Target: N-acetyltransferase from Xenorhabdus (possibly one domain of it): MFRTKSFNIHRPVETVPLTRAKSAPNIALAVANARVSMTVREIDAKEACSATNRMMNNTMDSGWKYENPSHFLDDKQQKWNSRYDEALSVFDLVSWNAQRELSESKKKLFFFAAYYQGVPVGILQLTTENGFAEVDYLATHCGIRNCGVLLIEQAVNKSQQLGMQGKIKLRPLQDAIPAYIKMGFIKVPPYLELDPAQTEDKWHYDKVSNRYKYQSC
Starting design, a 92-residue minibinder: MSLSPAEFLELARKELKEAERLIDAAIRNDGKRSPLSLEEAYERAYRMLEILYELAMEVLRGNQRYFREFRQLVRRFIHRVYNKLRRHRRRR

Backbone model:
């Protein structure tokens, strides 16, 4: 089975592509605190198609990728471009899965999107088939910091809502593992697993709302 | 792996064309006994897309023009399959 799950969980590295940033969405250079301006919510398959298409065509267009006429990119630029391309693959695959659900009229998947002032900047696909809450895909806009954890929080709370105790699992890309460990995931090969009840220093359970909240401080 | 970006694009074109052919056949035989159901053809196409993207990340790394061309192939394929499935679900 491929390791095509979850990308861009890390903070974007320090540089934003220069060539089209000024013509890109208003959020391109300025987002420092995702929690202040972010709406993260469950969406249906139709909206998942729309959000991924908007990200690919507008919000995270090719102006976000480093281009070098001399053909040389340094290591940081190459890593940035790799994360950019990985996010695009997630958007394509989520779009495929969302379109399939629309065509089949069978709901097997849950979708969540992050919006910054109405602009889509992240997507998560969750499967609860087979008795597990598995994060199939997670990708965020390469210029947005700390957005991925907000989407993971939605997945945790969907698991809680469905009676799976907030537990989730995923198959990470190798270079994303440290970010997931920081969130409280543990290695259970071939997966990383999160049990929020076992990581009280990272996940707070609010008994009134019956929801978990990630403790970033 | 010694696959060139151009060889990868040719491979991707062939694989996408074959996946589309299998979906077409599965649509024609939907509801009948056949060696490949519509669900199986769709799942096979999905797994093929995952494989192609994984290979593209490796083979086309640093080749922005080739990667853009690959994505255009994928986007057109996804669009055509979606339209075929939408039309099939409408009654005849």
């Amino acid at each position: 089975m491929f390791r095509t799950k979850s990308f861009n969980i890390h903070r974007p590295v320090e540089t934003v592509p220069l060539t089209r940033a000024k013509s890109a969405p208003n959020i391109a250079l300025a987002v420092a605190n995702a929690r202040v301006s972010m709406t993260v919510r469950e969406i249906d398959a139709k909206e998942a198609c729309s959000a991924t298409n908007r990200m690919m065509n507008n919000t995270m267009d090719s102006g976000w990728k480093y281009e070098n006429p001399s053909h040389f990119l340094d290591d940081k630029q190459q890593k940035w471009n790799s994360r950019y391309d990985e996010a695009l693959s997630v958007f394509d695959l989520v779009s495929w899965n969302a379109q399939r659900e629309l065509s089949e009229s069978k709901k097997k998947l849950f979708f969540f999107a992050a919006y910054y002032q109405g602009v889509p900047v992240g997507i998560l696909q969750l499967t609860t088939e087979n008795g597990f809450a598995e994060v199939d895909y997670l990708a965020t806009h390469c210029g947005i910091r700390n957005c991925g954890v907000l989407l993971i929080e939605q997945a945790v709370n969907k698991s809680q809502q469905l009676g799976m105790q907030g537990k989730i699992k995923l198959r990470p890309l190798q270079d994303a593992i440290p970010a997931y460990i920081k969130m409280g995931f543990i290695k259970v090969p071939p997966y990383l697993e999160l049990d929020p009840a076992q990581t009280e220093d990272k996940w707070h359970y609010d008994k009134v709302s019956n929801r978990y909240k990630y403790q970033s401080c | 792996m010694s696959l060139s970006p151009a060889e990868f694009l040719e491979l991707a074109r062939k694989e996408l064309k074959e996946a589309e052919r299998l979906i077409d056949a599965a649509i024609r035989n939907d509801g009948k006994r056949s060696p490949l159901s519509l669900e199986e053809a769709y799942e096979r196409a999905y797994r093929m897309l995952e494989i192609l993207y994984e290979l593209a990340m490796e083979v086309l790394r640093g080749n922005q023009r080739y990667f853009r061309e690959f994505r255009q192939l994928v986007r057109r394929f996804i669009h055509r399959v979606y339209n075929k499935l939408r039309r099939h679900r409408r009654r005849r």

The structures described here are computed, and every stated effect on binding likewise comes from a prediction model, not from a laboratory measurement.

### Round 1: Tyr53Thr

The starting design is the first working design. Its Tyr53, on helix 2, lies against the target's Ser89 and Asp92 and also hydrogen-bonds to Asp92. What happens if the substitution Tyr53Thr leaves a much smaller side chain that still has a hydroxyl?

Prediction: The variant underperforms the working design in silico by a wide margin, so Tyr53 stays. The model finds no dependable placement for Thr53 on the target, which leaves no new contacts to compare. A likely reason is size: threonine keeps a hydroxyl but lacks the broad aromatic ring.

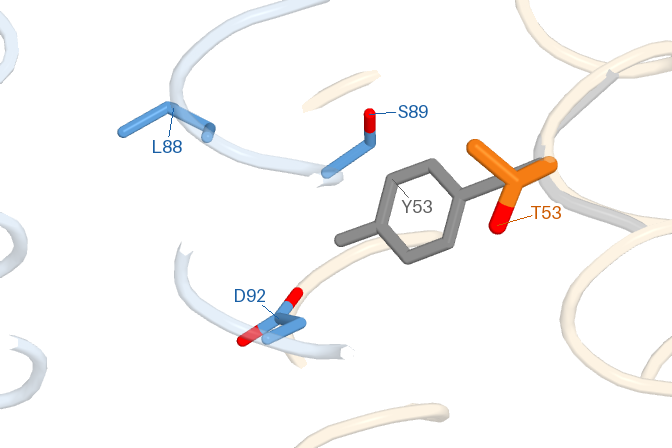
Tyr53Thr near the target's Leu88, Ser89 and Asp92, with the old side chain in gray, the new one in orange and the target's residues in blue; the variant is laid onto the earlier design's pose. Here and below, any dashes link polar atoms that lie close in one sampled model; the text counts only contacts that most of the models share.

### Round 2: Glu50Leu

Binder residue Glu50, also on helix 2, rests against the target's Phe2 and Leu93 and hydrogen-bonds to the target's Tyr137. Would Glu50Leu, which trades a charged side chain for a greasy one, help or hurt?

Prediction: The modelled interaction gets stronger, and Leu50 joins the working design. The new side chain touches the target's Met1 and Leu93. The hydrogen bond to Tyr137 is gone, and the binder's Glu54 loses its contact with Phe2. The gain probably reflects a nonpolar side chain suiting nonpolar neighbors better than a charged one does.

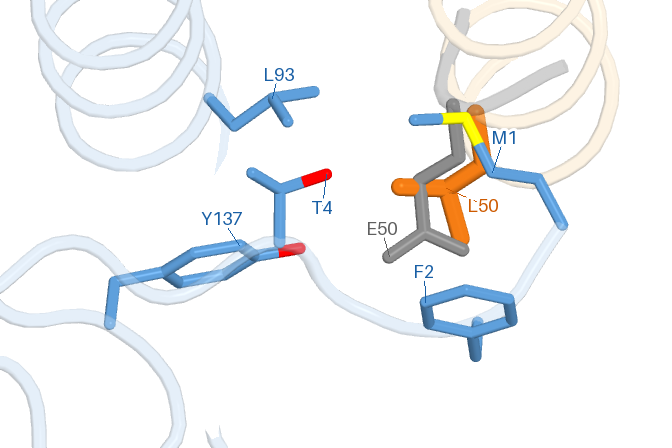
Glu50Leu, shown with the target's Met1, Phe2, Thr4, Leu93 and Tyr137.

### Round 3: Tyr46Gln

In the working design, Tyr46 on helix 2 packs against the target's Trp96 and Asn97 and hydrogen-bonds to Tyr137. Can glutamine, which is polar but not aromatic, fill this place through Tyr46Gln?

Prediction: This variant comes out behind, and the working design keeps Tyr46. Gln46 still meets Trp96 but no longer reaches Asn97 or Tyr137. Elsewhere, the binder's Arg89 drops a hydrogen bond to the backbone of the target's Leu102. Losing the aromatic ring beside Trp96 is a plausible cause.

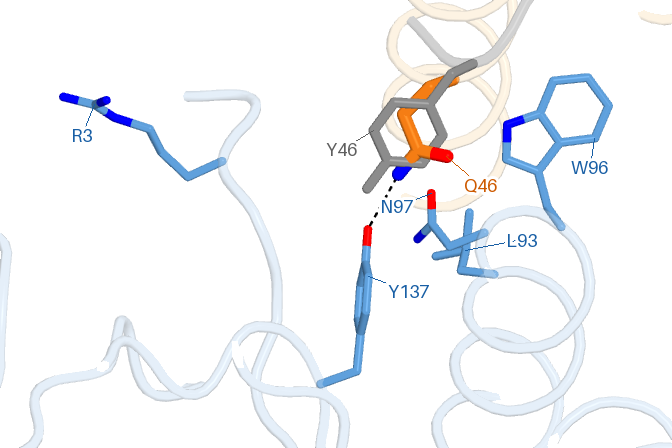
Tyr46Gln, shown with the target's Arg3, Leu93, Trp96, Asn97 and Tyr137.

### Round 4: Tyr53Val

Tyr53 of the binder still covers the target's Ser89 and Asp92, with its hydrogen bond to Asp92. How does the working design fare with Tyr53Val, a small side chain that is purely nonpolar?

Prediction: Affinity is expected to fall sharply, and the substitution is dropped. Once more the model cannot settle the binder on the target with any confidence, so Val53 has no reliable contacts to describe. Valine and threonine differ in polarity but are both far smaller than tyrosine, which again points to the missing ring.

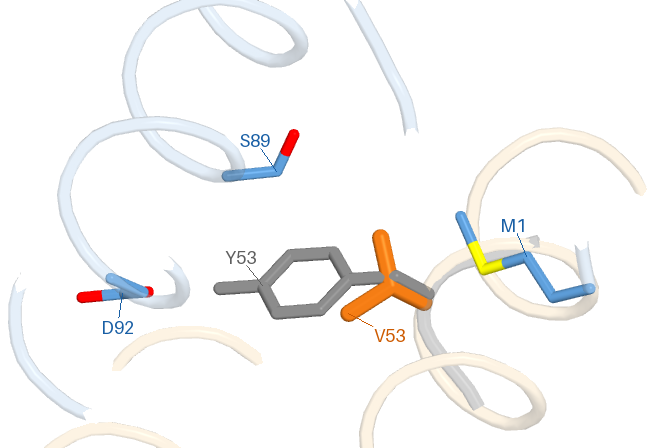
Tyr53Val, laid onto the earlier design's pose, with the target's Met1, Ser89 and Asp92.

### Round 5: Phe77Trp

Phe77 sits on helix 3 of the binder and packs against the target's Trp96. Does Phe77Trp, which puts a larger aromatic side chain there, improve on it?

Prediction: The larger ring system underperforms in silico, and by a lot; Phe77 remains. Trp77 still packs against Trp96, while the binder's neighboring Ile78 loses its contact with the target's Asp92. Tryptophan's extra bulk may be hard to accommodate, but so small a change in contacts does not really explain so large a drop.

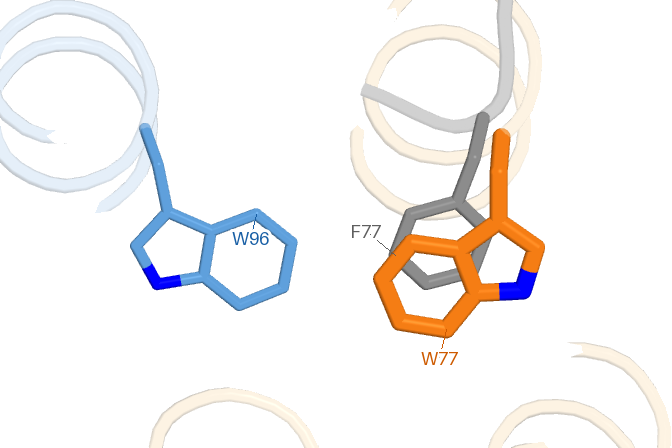
Phe77Trp, shown with the target's Trp96.

### Round 6: Glu43Asp/Tyr82Phe

Two substitutions arrive together. Glu43, on helix 2 of the binder, forms a salt bridge with the target's Arg100; Tyr82, on helix 3, packs against the target's Gln99. What does the pair do when one acid is shortened and the other residue loses its hydroxyl?

Prediction: The double variant comes out ahead, and both changes enter the working design. Asp43 keeps the salt bridge with Arg100. Phe82 now touches Trp96, Gln99 and Arg100, and the binder's Tyr46 gains a hydrogen bond to the target's Asn97, though Arg89 loses its bond to the backbone of Leu102. The wider nonpolar contact of Phe82 may contribute, but this round cannot divide the credit.

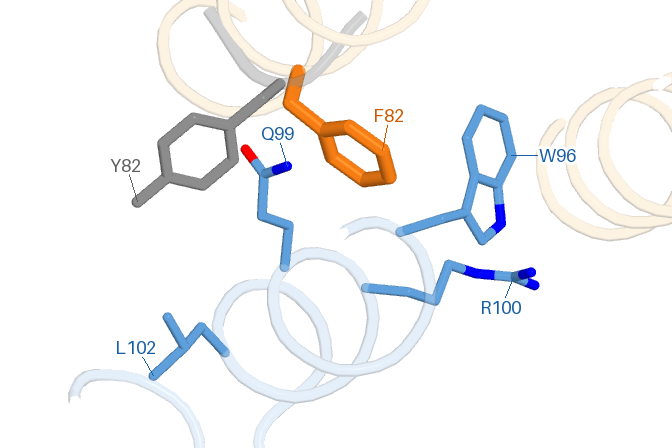
Tyr82Phe, shown with the target's Trp96, Gln99, Arg100 and Leu102.

### Round 7: Tyr46Gln

In the updated working design, the binder's Tyr46 packs against the target's Leu93, Trp96 and Asn97 and hydrogen-bonds to both Asn97 and Tyr137. How does Tyr46Gln behave in this new setting?

Prediction: The modelled interaction gets much weaker, so Tyr46 is kept. Gln46 touches Trp96 and picks up a hydrogen bond to the target's Arg100. The backbone of the binder's Glu39 also bonds to Arg100, and Leu50 reaches Phe2. These gains evidently do not offset what the tyrosine supplied, most likely its aromatic surface.

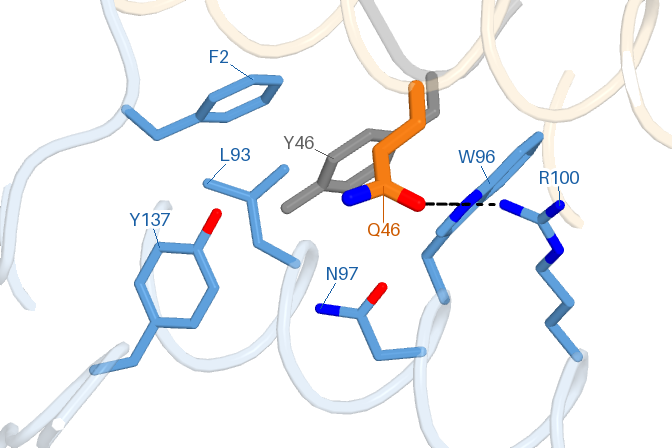
Tyr46Gln in the updated design, with the target's Phe2, Leu93, Trp96, Asn97, Arg100 and Tyr137.

### Round 8: Glu39Ser

Glu39, on helix 2 of the binder, makes only marginal contact with the target's Arg100. What follows from Glu39Ser, which swaps a long acid for a short, neutral side chain?

Prediction: The substitution is expected to enhance affinity, and Ser39 becomes part of the working design. The serine forms a hydrogen bond to Arg100. A short polar side chain may simply suit this spot better than a long one, even though glutamate carries the charge opposite to arginine's.

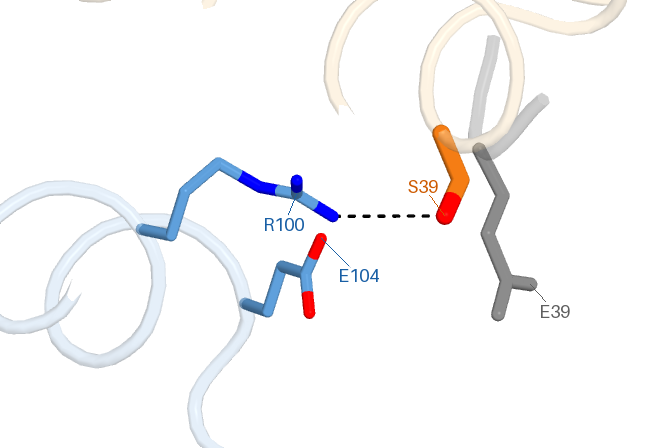
Glu39Ser, shown with the target's Arg100 and Glu104.

### Round 9: Phe82Glu

Phe82, on helix 3 of the working design, packs against the target's Trp96, Gln99 and Arg100. With an arginine so near, could an acid serve in its place, as in Phe82Glu?

Prediction: The acid comes out far behind, and Phe82 stays. Glu82 touches only Gln99. The binder's Tyr42 gains a hydrogen bond to the backbone of Arg100, but Tyr46 loses its bond to Asn97 and Arg86 loses its bond to Gln99. The probable problem is a charged group replacing a nonpolar ring beside Trp96.

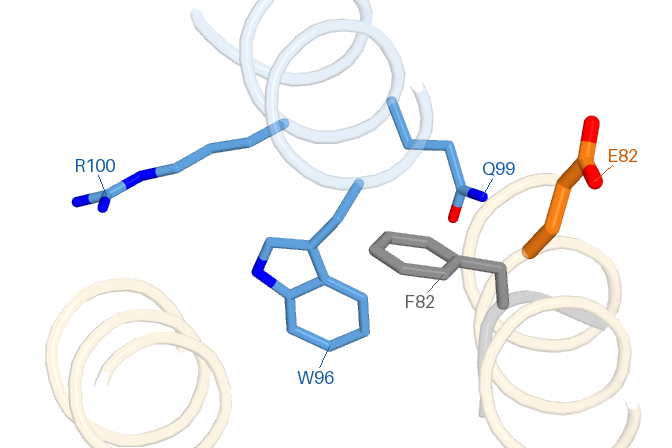
Phe82Glu, shown with the target's Trp96, Gln99 and Arg100.

### Round 10: Arg86Lys

Arg86, on helix 3 of the binder, hydrogen-bonds to the target's Gln99. Does it matter if Arg86Lys keeps the positive charge but changes the group that carries it?

Prediction: The two versions are level in silico, and the working design is left as it is. Lys86 holds no lasting contact with the target. The hydrogen bond to Gln99 therefore seems to add little to the predicted binding.

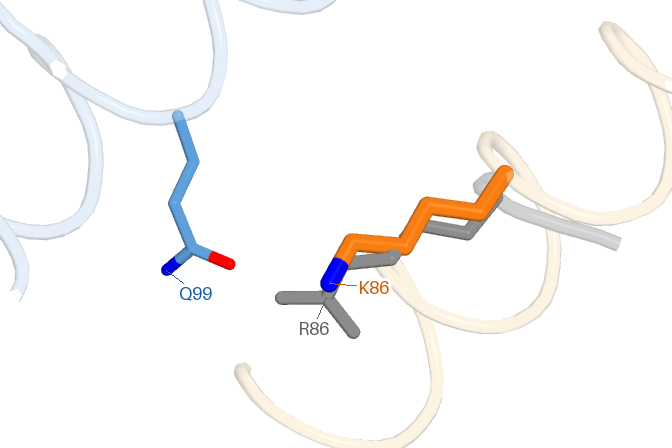
Arg86Lys, shown with the target's Gln99.

### Round 11: Phe82Trp

The binder's Phe82 is again in question, with its contacts to the target's Trp96, Gln99 and Arg100. Would a larger aromatic residue, introduced by Phe82Trp, cover more of the surface?

Prediction: Tryptophan is expected to reduce affinity strongly, and it is not adopted. Trp82 packs against Gln99 and Leu102 but no longer against Trp96 or Arg100. The binder's Tyr46 loses Leu93 and its hydrogen bond to Asn97, and Arg86 loses its bond to Gln99. Excess size is the likeliest culprit.

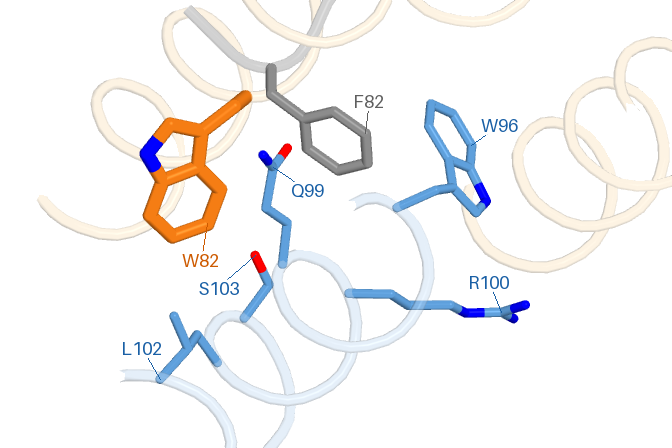
Phe82Trp, shown with the target's Trp96, Gln99, Arg100, Leu102 and Ser103.

### Round 12: Arg89Tyr

Near the end of helix 3, the binder's Arg89 packs against the target's Ser103 and hydrogen-bonds to that residue's backbone. What if Arg89Tyr replaces the charge with an aromatic ring?

Prediction: Nothing much changes in the prediction, so Arg89 is retained. Tyr89 still packs against Ser103 but without the hydrogen bond, while the backbone of the binder's Ser39 gains one to Arg100. Neither the positive charge nor the lost bond appears decisive here.

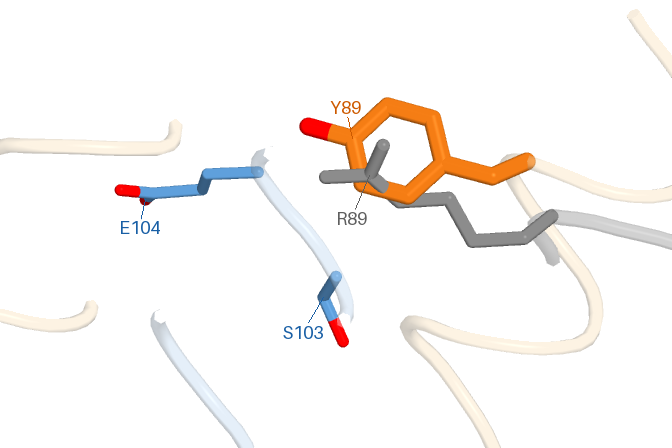
Arg89Tyr, shown with the target's Ser103 and Glu104.

### Round 13: Asp43Glu

Asp43, on helix 2 of the working design, forms a salt bridge with the target's Arg100. Does Asp43Glu, which restores the longer acid, make a difference?

Prediction: The variant ties with the working design, which keeps Asp43. Glu43 has only a glancing contact with Arg100. Since the salt bridge disappears without a predicted cost, it is probably not a major source of binding in this setting.

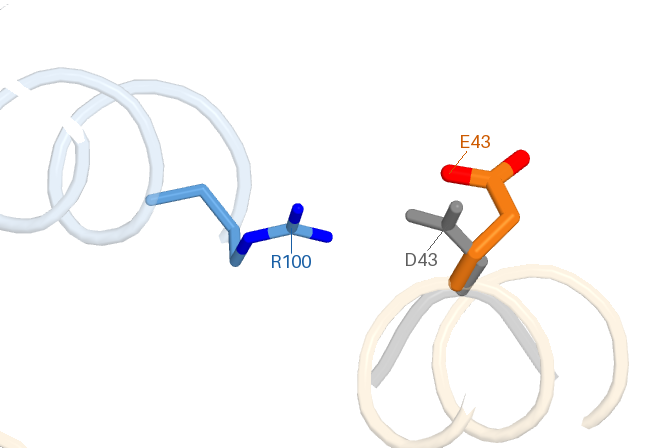
Asp43Glu, shown with the target's Arg100.

### Round 14: Ser39Asp

The binder's Ser39 hydrogen-bonds to the target's Arg100. Could a short side chain with a negative charge do more, as Ser39Asp proposes?

Prediction: The outcome is a draw, and Ser39 remains. Asp39 forms a salt bridge with Arg100, but it also lies close to the target's Glu104, which has the same charge. Attraction to one and repulsion from the other may roughly cancel.

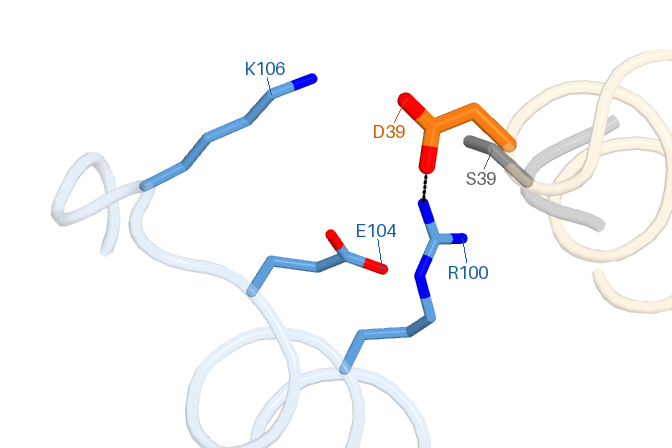
Ser39Asp, shown with the target's Arg100, Glu104 and Lys106.

### Round 15: Ala45Gly/Ile78Arg

Here two substitutions are made at once. Ala45, on helix 2 of the binder, packs against the target's Trp96; Ile78, on helix 3, packs against both Asp92 and Trp96. What is the combined effect of removing one small side chain and turning a nonpolar one into a long, charged one?

Prediction: The pair underperforms in silico by a large margin, and neither change is kept. Gly45 scarcely meets Trp96. Arg78 gains a salt bridge with Asp92 but gives up Trp96. Hydrogen bonds from the binder's Tyr46 to Asn97, Arg75 to Asn57 and Arg86 to Gln99 also vanish. Reduced nonpolar contact with Trp96 is a reasonable suspect, though the two substitutions cannot be judged separately.

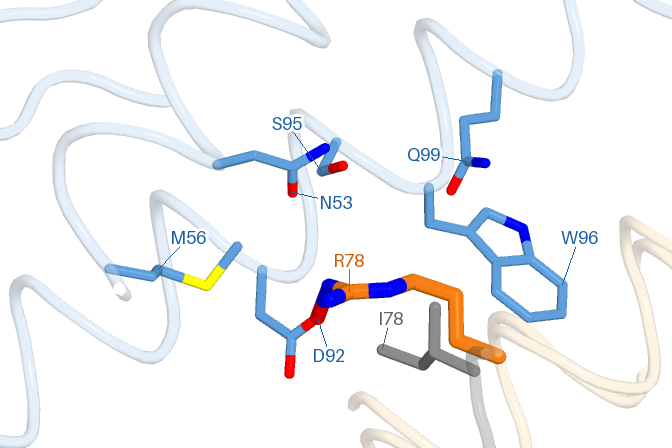
Ile78Arg, shown with the target's Asn53, Met56, Asp92, Ser95, Trp96 and Gln99.

### Round 16: Phe82Tyr

Phe82 of the binder packs against the target's Trp96, Gln99 and Arg100. How much hangs on one hydroxyl, added back by Phe82Tyr?

Prediction: Tyrosine comes out behind, though less severely than glutamate or tryptophan, and Phe82 holds its place. Tyr82 packs against Gln99 and Leu102, losing Trp96 and Arg100. Leu50 gains contact with Arg3, while the binder's Tyr46 and Arg86 lose their bonds to Asn97 and Gln99. The added polarity may be unwelcome beside Trp96. Together with the tie at position 43, this suggests that Phe82 accounts for much of the gain in round 6.

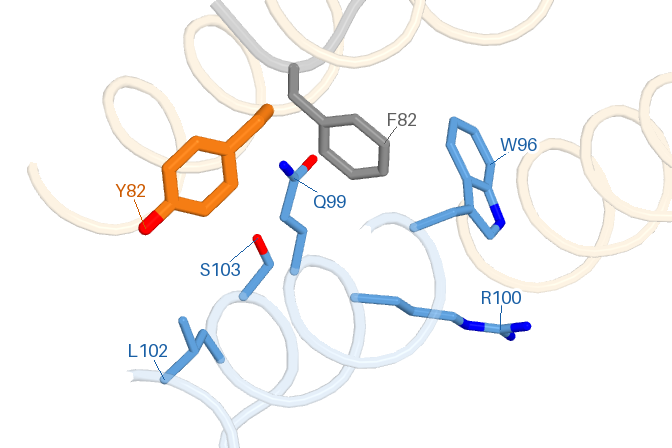
Phe82Tyr, shown with the target's Trp96, Gln99, Arg100, Leu102 and Ser103.

### Round 17: Arg89Lys

The binder's Arg89 touches the target's Ser103 and hydrogen-bonds to its backbone. Is lysine, with the same charge, an adequate stand-in through Arg89Lys?

Prediction: The modelled interaction is essentially unchanged, and the working design keeps Arg89. Lys89 makes only slight contact with Ser103. As with tyrosine here, losing the hydrogen bond carries no clear predicted penalty.

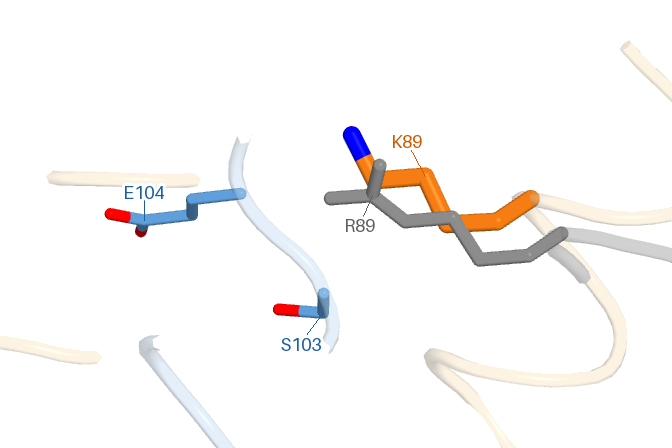
Arg89Lys, shown with the target's Ser103 and Glu104.

### Round 18: Tyr42Ser/Tyr46Trp

Two helix 2 tyrosines of the binder change together. Tyr42 packs against the target's Trp96 and Arg100; Tyr46 packs against Leu93, Trp96 and Asn97 and hydrogen-bonds to Asn97 and Tyr137. What comes of shrinking the first and enlarging the second?

Prediction: Affinity is expected to drop steeply, and both tyrosines stay. Ser42 touches only Arg100. Trp46 meets Phe2, Trp96, Asn97 and Tyr137 and keeps the bond to Asn97, but not the one to Tyr137. Several hydrogen bonds at the edges also rearrange, with gains as well as losses. Less aromatic cover from position 42 may matter, but the pair hides each one's share.

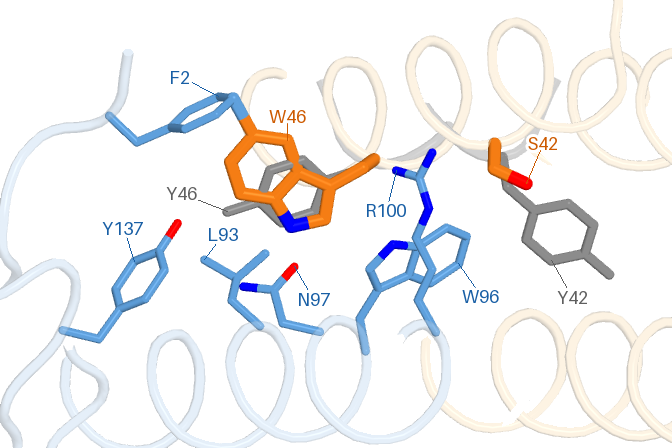
Tyr46Trp and Tyr42Ser, shown with the target's Phe2, Leu93, Trp96, Asn97, Arg100 and Tyr137.

### The best design overall

Which design leads after all the rounds? It is the one from round 8, which carries Glu39Ser/Glu43Asp/Glu50Leu/Tyr82Phe relative to the start and outperforms the starting design in silico by a wide margin.

Best design: MSLSPAEFLELARKELKEAERLIDAAIRNDGKRSPLSLSEAYDRAYRMLLILYELAMEVLRGNQRYFREFRQLVRRFIHRVFNKLRRHRRRR

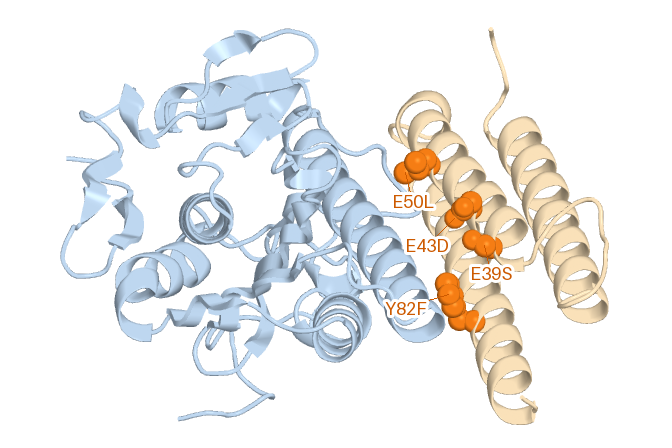
The whole final complex, with the target in pale blue, the binder in pale orange and the side chains that differ from the start as orange spheres.

### What this target wants from a binder

Which positions carry the interface? The predictions favor aromatic side chains on two binder helices, gathered largely around the target's Trp96. Tyr53, beside Ser89 and Asp92, looks indispensable: neither threonine nor valine replaces it. Tyr46 is also best kept, since glutamine loses in two settings; tryptophan there was tried only alongside Tyr42Ser, so its own effect is open.

What should face Trp96 from helix 3? Phenylalanine is favored at both 77 and 82. Tryptophan fares much worse at either position, and at 82 tyrosine and glutamate also lose. Aromatic character alone is not enough; size and polarity appear to count too. At position 50, near Met1 and Leu93, nonpolar leucine is preferred to glutamate.

Where is there freedom? Near Arg100, position 39 favors a short polar side chain, with serine and aspartate level. Position 43 accepts either acid, position 86 arginine or lysine, and position 89 arginine, lysine or tyrosine. Polar contacts at these last three seem to add little.

What should be avoided? The predictions speak against shrinking Tyr53, enlarging Phe77 or Phe82, and placing a charge at position 82. Changing Ala45 with Ile78, or Tyr42 with Tyr46, also looks costly, but which member of each pair is responsible remains unknown.